The target is a DNA-binding transcriptional regulator of the ArsR family from Breznakia, possibly just one domain of it: MENRKADECQHTQFQRVDELDAVEAEELAIFFKMYADATRLKILHVLFKGEMCVQCIADELEMSQSAISHQLAILKRNRIIKSRRDKKNMFYSLDDRHIELIFNAAYEHMKE

The starting design is a 63-residue minibinder with three helices: MSKKEQLLILFAFLLAAQSLKKQNGPSEEMEQKLISFIDKQFEGFDPDLREIFKKGIREIYSQ

Here is the predicted structure of the unmutated complex.
Amino acid sequence: MENRKADECQHTQFQRVDELDAVEAEELAIFFKMYADATRLKILHVLFKGEMCVQCIADELEMSQSAISHQLAILKRNRIIKSRRDKKNMFYSLDDRHIELIFNAAYEHMKE
Amino acid sequence: MSKKEQLLILFAFLLAAQSLKKQNGPSEEMEQKLISFIDKQFEGFDPDLREIFKKGIREIYSQ
């Protein structure tokens, strides 16, 4: 019997301030970091075309390889992209195709 | 706010949701909190865009 005794926290059941606020704060910080870096969003959009090496990404975005490599390391650390080695070359792709499918569905809706 | 800006904001939120799921694993509680966050914080956004990204969160958390 999970009876909440007279002093059980009925009030806790309806509190909406503490744990949700902490999660919201962490989500907002991650959100702003991802949104504030347009280069990362551009890299992800390029990777919708498929797996690409650093040079190809850099050429597509007209940026240096070192700038692109830095951004790829961040995206990989956050598990948004993955890498694959083929001999001397490193290739990058989206870790989860669902983000591409979801983006494309929203983009097509927006254009109508 | 333009629909393009709304799309980019919702997509940034989806990326955050994916990162949290990858780090912490599946969680029905977190999934529901993220979906509820879209309805509360982006209430004025295009309802069709909001539904697309809510479905996306469910798909990410069902993996």

The site is a largely helical, hydrophobic surface with polar edges. Binder helix 1 runs across target Phe31, Tyr35, Leu41, Ile99 and Phe103, with one end near Met110 and the other near Asn78, Arg79 and Asp95. Helix 2 reaches target Leu20 and Leu28, and helix 3 lies along target Ile102, Ala106 and His109. All structures and outcomes here come from structure prediction, and none has been tested experimentally. Each variant is made from the running best and compared with it, and every mutation is in the binder.

The first variant combines Phe11→Tyr and Ala16→Glu, and is predicted to bind far worse. It cannot be placed reliably on the target. Phe11 sits among target Leu41, Phe48, Ile99 and Phe103, where a hydroxyl would probably lack a hydrogen-bond partner. Ala16 has no stable contact, but glutamate adds bulk and charge close to the hydrophobic surface. Either could be responsible.

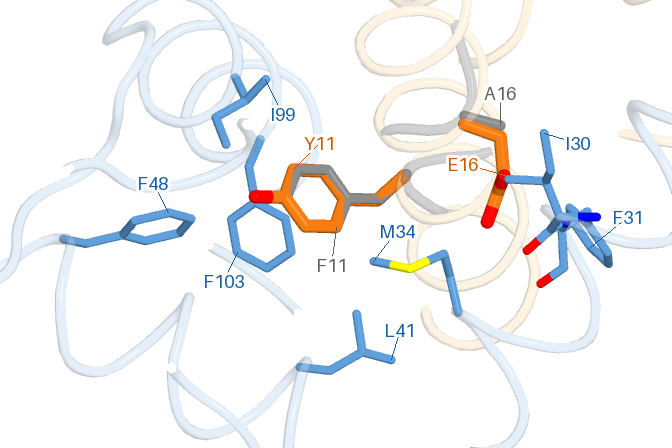
Phe11→Tyr and Ala16→Glu overlaid on the starting pose near target Phe31, Leu41, Ile99 and Phe103, with old side chains gray, new ones orange and target residues blue. Here and below, any dashes link polar atoms that lie close in one sampled model; the text follows the consensus of the predictions, so the two can differ.

Lys4→Arg with Leu49→Lys gives a much poorer predicted binder, again with no dependable pose. Lys4 rests against target Met110, and arginine keeps its charge and long reach. The likelier problem is the charge replacing Leu49, which covers target Ala106 and His109, though the pair does not separate the two.

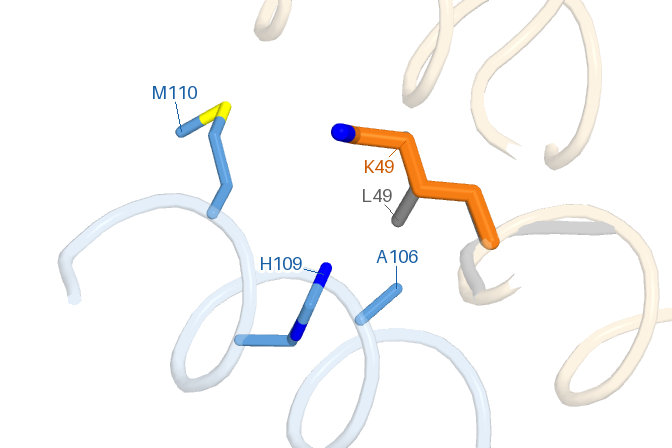
Leu49→Lys overlaid on the starting pose beside target Ala106, His109 and Met110.

With Leu8→Arg and Ser19→Thr, the design is expected to be a much stronger binder. Position 8 stays marginal, grazing target Leu41 instead of Tyr35. Ser19 hydrogen-bonds to the backbone of target Asn78, whereas Thr19 bonds to Tyr35 and lies against Phe31. Threonine offers both a hydroxyl and a methyl group, which plausibly suits this aromatic edge. Binder Ala16, Gln18 and Leu20 also gain contacts with target Phe32, Asp96 and Glu27, respectively. Both mutations enter the running best and share the credit.

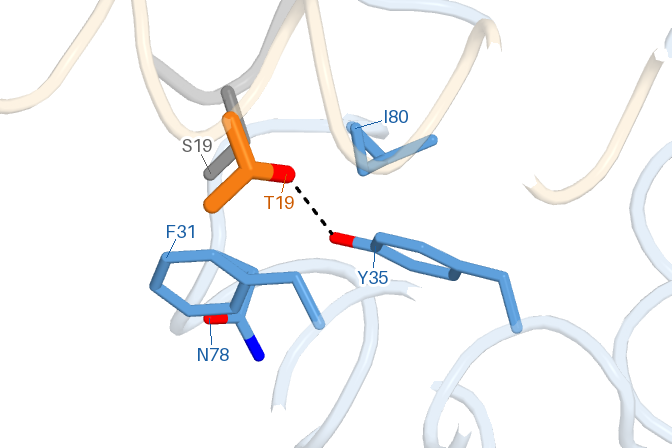
Ser19→Thr among target Phe31, Tyr35, Asn78 and Ile80.

Leu7→Phe plus Phe37→Leu is predicted to bind far worse. Phe7 keeps leucine's contacts with target Phe103, Ala106 and Met110 but misses Tyr107. The smaller Leu37 leaves target Leu20 and Leu28 for Ala25, while binder Met30 and Lys33 lose contacts with the target loop from Val17 to Leu20. This suggests that helix 2 is less well seated.

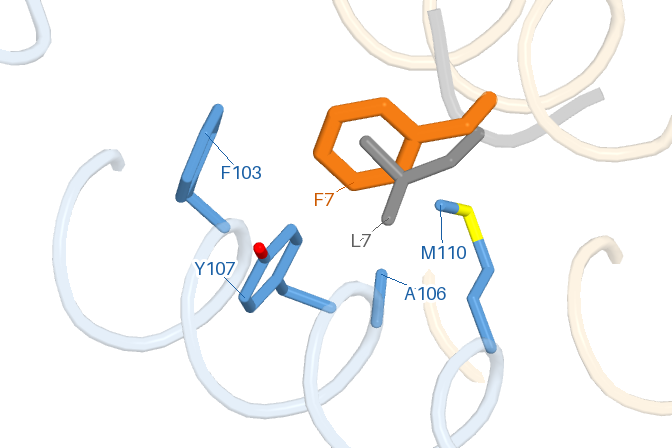
Leu7→Phe beside target Phe103, Ala106, Tyr107 and Met110.

Pairing Gln23→Ile with Phe53→Leu makes a poorer predicted binder. Ile23 touches target Phe31 just as glutamine does. Leu53, however, has no lasting contact where phenylalanine reaches target Ile102 and Ala106, so it may simply be too short. Contacts elsewhere shift in both directions.

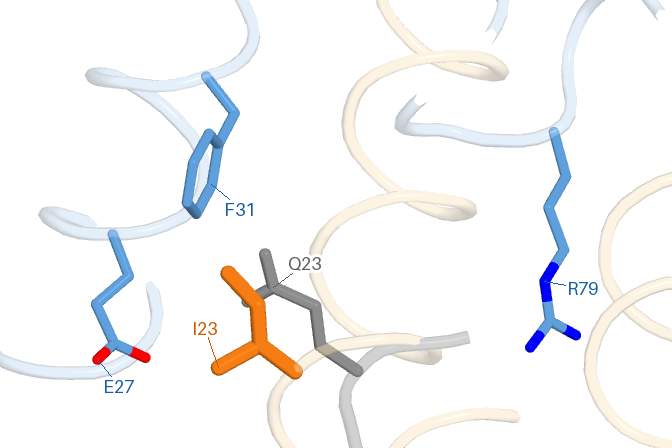
Gln23→Ile near target Glu27, Phe31 and Arg79.

The next variant, Ile9→Thr and Met30→Arg, is predicted to bind better. Thr9, branched like isoleucine, preserves the contact with target Phe32. Met30 touches target Leu20 and Glu24; Arg30 gives up the leucine but forms a salt bridge with the glutamate, taking over from binder Lys33. Arginine's long, positively charged side chain seems a good match for this acidic edge. Binder Thr19 also settles against target Tyr35 and Ile60 reaches Ile102, although Phe37 loses Leu28. Both mutations are carried forward.

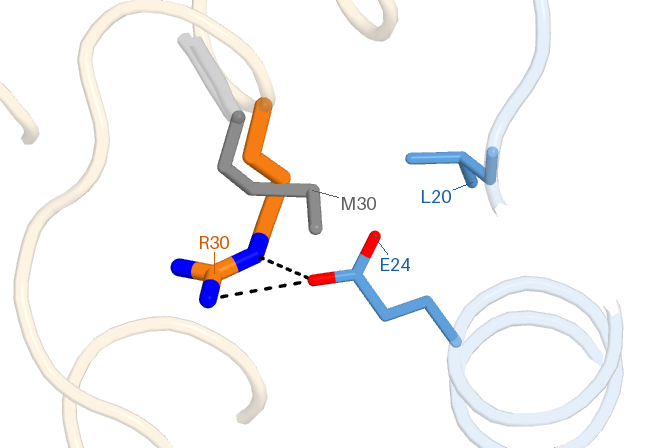
Met30→Arg beside target Leu20 and Glu24.

Leu7→Phe together with Thr19→Ser is expected to be a weaker binder. Phe7 retains leucine's partners and adds target Ala106, a reminder that an extra contact does not guarantee a better design. Ser19 keeps the hydrogen bond to target Tyr35 and the contact with Phe31, but without the methyl group it no longer nestles against Tyr35 and Asn78.

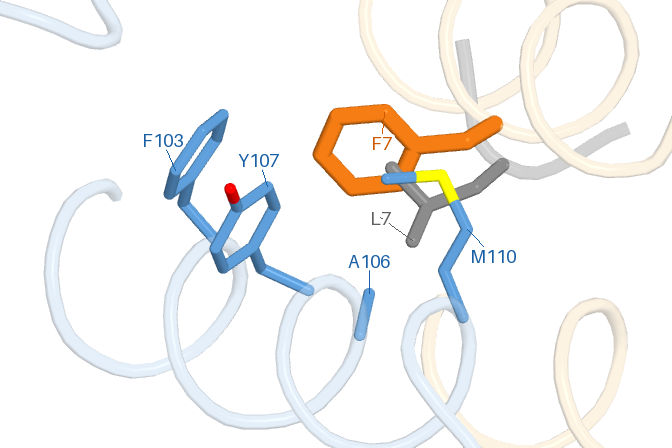
Leu7→Phe with target Phe103, Ala106, Tyr107 and Met110.

Combining Thr19→Ser with Arg30→Met yields a design predicted to bind worse. Ser19 sheds the same contacts as before. Met30 regains target Leu20 but cannot form a salt bridge with Glu24, which returns to binder Lys33. The result is consistent with arginine being useful here, although the serine prevents a clean test.

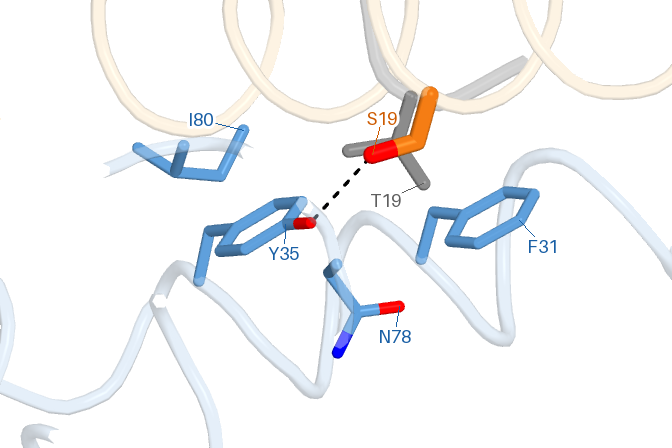
Thr19→Ser among target Phe31, Tyr35, Asn78 and Ile80.

For Thr19→Ser and Ile52→Thr, predicted binding is about the same. Ser19 again has reduced contact. Thr52 stays on target Ala105 and Ala106 and hydrogen-bonds to His109, which loses its bond to binder Asp46. Either serine costs little or Thr52 compensates, so the previous two losses cannot safely be pinned on serine alone. Neither mutation is kept.

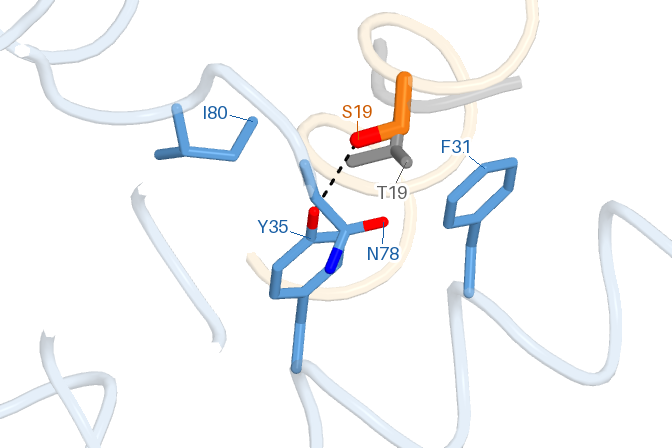
Thr19→Ser near target Phe31, Tyr35, Asn78 and Ile80.

Leu7→Phe with Ser36→Asp is a poorer predicted binder. Phe7 exchanges target Tyr107 for Ala106, and binder Lys3 loses Met110. Ser36 only brushes target Asp18, and Asp36 makes no stable contact, perhaps because like charges repel. Phe7 has now appeared in poorer variants with different partners, which casts suspicion on the larger ring without isolating it.

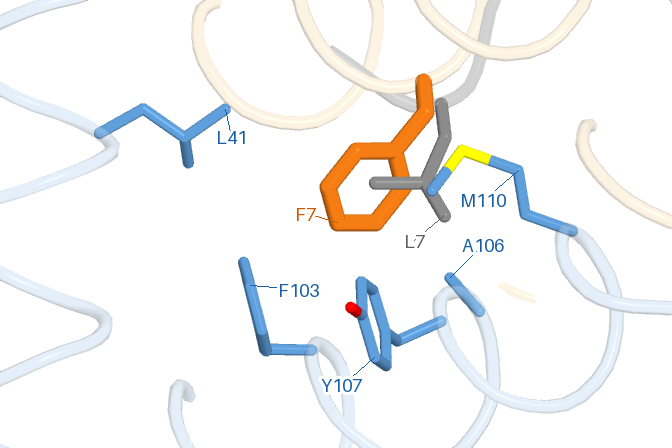
Leu7→Phe near target Leu41, Phe103, Ala106, Tyr107 and Met110.

Ala16→Phe and Glu59→Gln produce what is expected to be a much weaker binder, with no reliable placement on the target. In the running best, Ala16 fits against target Phe31 and Phe32, probably leaving little room for another ring. Glu59 only skims target His98 and Ile102, so the similarly sized glutamine looks the milder change.

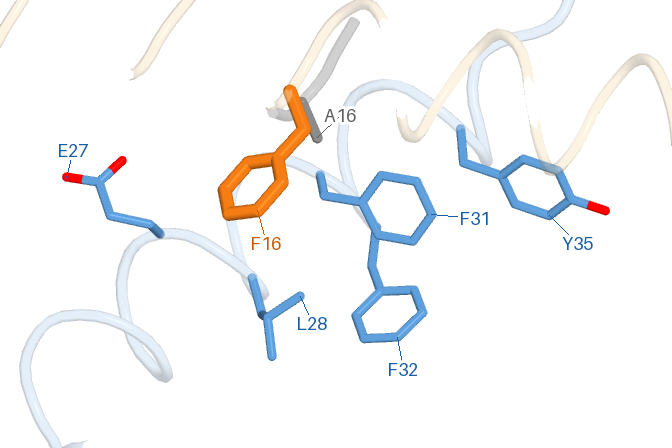
Ala16→Phe among target Leu28, Phe31, Phe32 and Tyr35.

The variant carrying Leu7→Arg, Ala17→Ile and Leu49→Pro is predicted to bind far worse. Its pose is uncertain, so only the old contacts offer clues. Arginine brings charge to where Leu7 meets target Phe103, Tyr107 and Met110. Proline could distort helix 3 beside target Ala106 and His109, and isoleucine adds bulk where Ala17 grazes target Leu28.

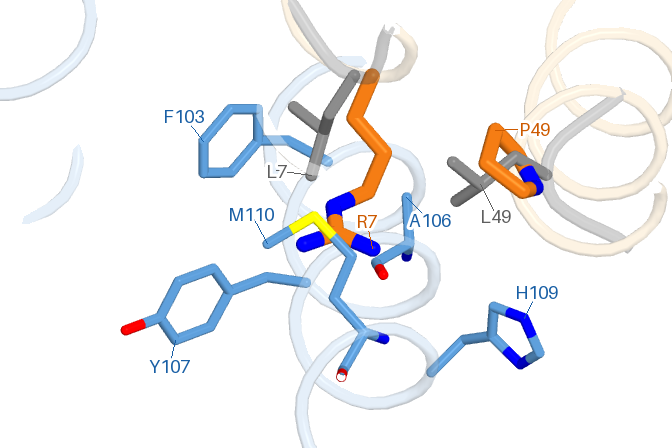
Leu7→Arg and Leu49→Pro overlaid on the running best's pose near target Phe103, Ala106, Tyr107, His109 and Met110.

Leu34→Ile, Leu49→Lys and Phe53→Met together make a far poorer predicted binder. No convincing pose emerges. Leu34 contacts target Leu20 and Leu28, and isoleucine branches closer to the backbone, changing that fit. Leu49 and Phe53 jointly cover target Ala106, with His109 and Ile102 on either side. Adding a charge and removing a ring may undo that hydrophobic patch.

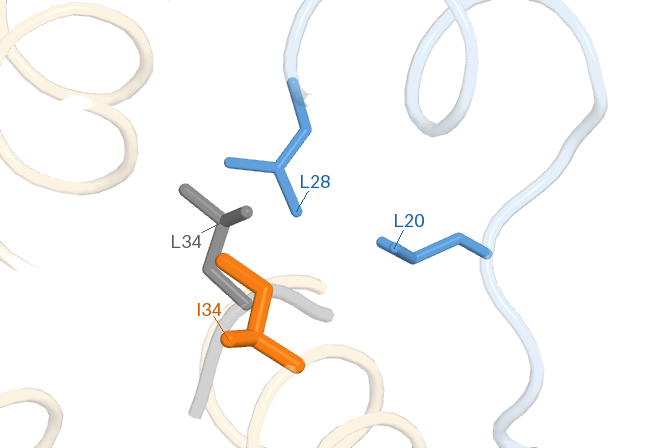
Leu34→Ile beside target Leu20 and Leu28.

With Gln23→Lys, Ile52→Asp and Glu59→Ile, the design is expected to be a stronger binder. Lys23 keeps the contact with target Phe31 and adds a salt bridge to Glu27. Asp52 lets go of target Ala105 but stays against Ala106 and hydrogen-bonds to His109, which loses its contacts with binder Asp46 and Leu49. Ile59 rests on target His98 and Ile102, which glutamate hardly reaches. Each new side chain appears to suit its neighbours, but their contributions cannot be separated. All three join the running best.

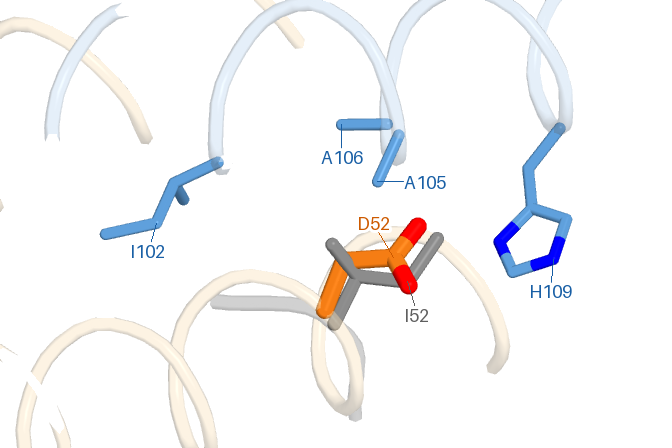
Ile52→Asp beside target Ile102, Ala105, Ala106 and His109.

Leu7→Arg, Phe13→Tyr and Ala16→Ile are predicted to make binding far worse, and the complex has no trustworthy arrangement. Arginine again replaces a leucine in hydrophobic surroundings. Tyrosine adds a hydroxyl where Phe13 meets target Leu28 and Phe32, and isoleucine may crowd target Phe31 and Phe32. Like the glutamate and phenylalanine variants, this one hints that position 16 needs to be small.

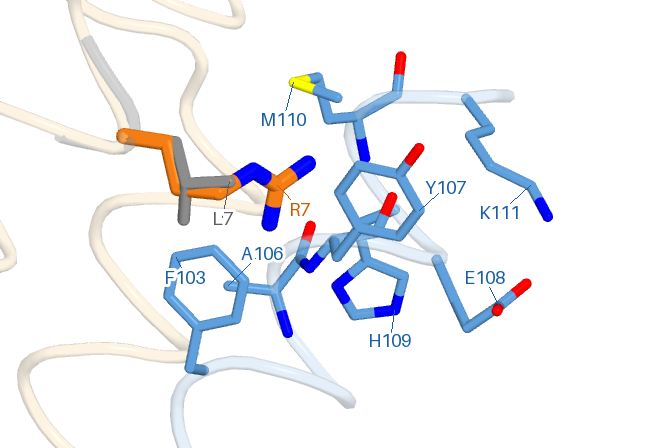
Leu7→Arg overlaid on the running best's pose near target Phe103, Ala106, Tyr107 and Met110.

A variant with Ala12→Gly, Leu14→Met and Phe53→Met is expected to be a much weaker binder. Ala12 sits against target Phe32 and Tyr35, which glycine scarcely touches, and glycine also tends to destabilize helices. Met14 keeps target Ile102, while Met53 holds Ile102 but loses Ala106. Binder Leu15, Lys23 and Ile59 lose contacts too, suggesting a looser fit across the interface.

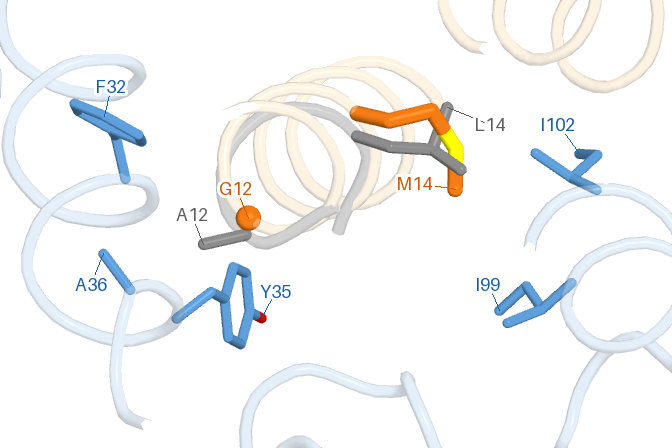
Ala12→Gly and Leu14→Met with target Phe32, Tyr35, Ala36, Ile99 and Ile102.

Ala17→Leu plus Leu49→Phe is a far poorer predicted binder and cannot be positioned with any certainty. Both mutations add hydrophobic bulk, one near target Leu28 and the other against Ala106. Crowding, at the interface or within the binder, is a possible cause. Since lysine, proline and phenylalanine at position 49 all appear in much poorer variants, hydrophobicity alone may not be enough there.

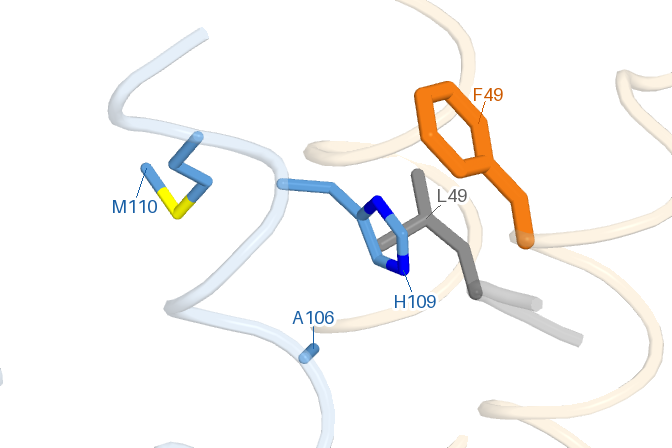
Leu49→Phe beside target Ala106, His109 and Met110.

Lys3→Glu, Leu14→Tyr and Phe37→Tyr give a design predicted to bind worse. Glu3 still touches target Met110, and position 37 has no stable target contact with either ring. Tyr14 adds target Ile99 to leucine's contact with Ile102, but binder Ile59 and Ile60 lose Ile102, and Leu15 loses Leu44. The larger side chain may gain its contact by displacing its neighbours.

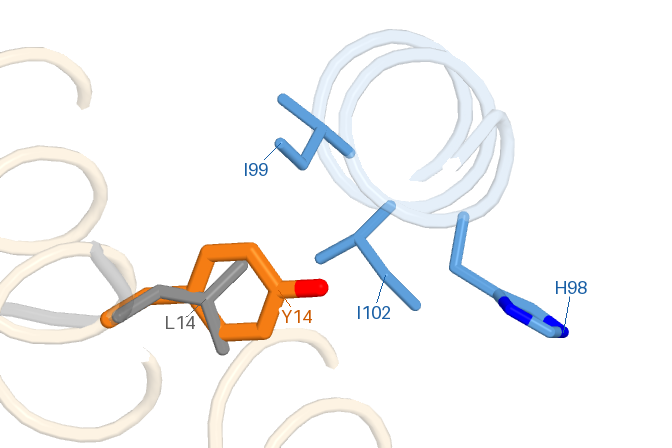
Leu14→Tyr near target His98, Ile99 and Ile102.

With Thr19→Arg, Lys22→Trp and Arg30→Asn, the design is expected to be a far weaker binder. No reliable pose is found. Arginine is probably too long for threonine's place among target Phe31, Tyr35 and Asn78. Tryptophan cannot reproduce Lys22's salt bridge to target Asp95 and may disturb its hydrogen bond to the Arg79 backbone. Short, neutral asparagine cannot make Arg30's salt bridge to target Glu24.

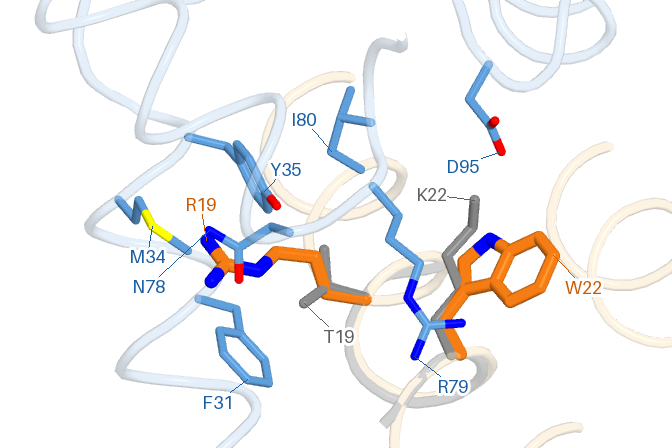
Thr19→Arg and Lys22→Trp overlaid on the running best's pose near target Phe31, Tyr35, Asn78, Arg79 and Asp95.

The best design overall carries Leu8→Arg, Ile9→Thr, Ser19→Thr, Gln23→Lys, Met30→Arg, Ile52→Asp and Glu59→Ile. It has a confidently modelled interface and is predicted to bind far better than the start: MSKKEQLRTLFAFLLAAQTLKKKNGPSEEREQKLISFIDKQFEGFDPDLREDFKKGIRIIYSQ

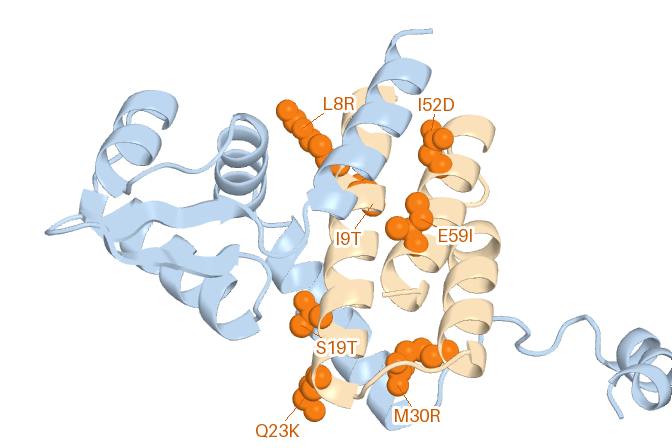
The whole final complex, with the target pale blue, the binder pale orange and side chains that differ from the start as orange spheres.

The predictions favor a closely fitted hydrophobic centre, though every mutation was tried in company and single-position preferences remain inferences. On binder helix 1, Leu7, Phe11, Leu14 and Leu15 cover the target surface around Leu41, Ile99, Ile102, Phe103 and Met110. Phe13 meets target Leu28 and Phe32, while small alanines at 12 and 16 appear to let the helix lie close to Phe31, Phe32 and Tyr35. Binder Leu34 adds contact with target Leu28, and on helix 3, Leu49, Phe53, Ile59 and Ile60 supply hydrophobic cover around target Ile102 and Ala106.

Around this centre, the predictions favor matched polar groups. These are a small hydroxyl-bearing residue at binder position 19, preferably threonine, for target Tyr35; long positive side chains at 22, 23 and 30 for target Asp95, Glu27 and Glu24; and hydrogen-bonding groups at 18 and 52 for target Asp96 and His109. They argue against charge at binder positions 7 and 49, hydroxyls on the rings at 11 and 13, extra bulk at 7, 14, 16, 17 and 49, giving up the ring at 53, and glycine or proline in the contacting helices.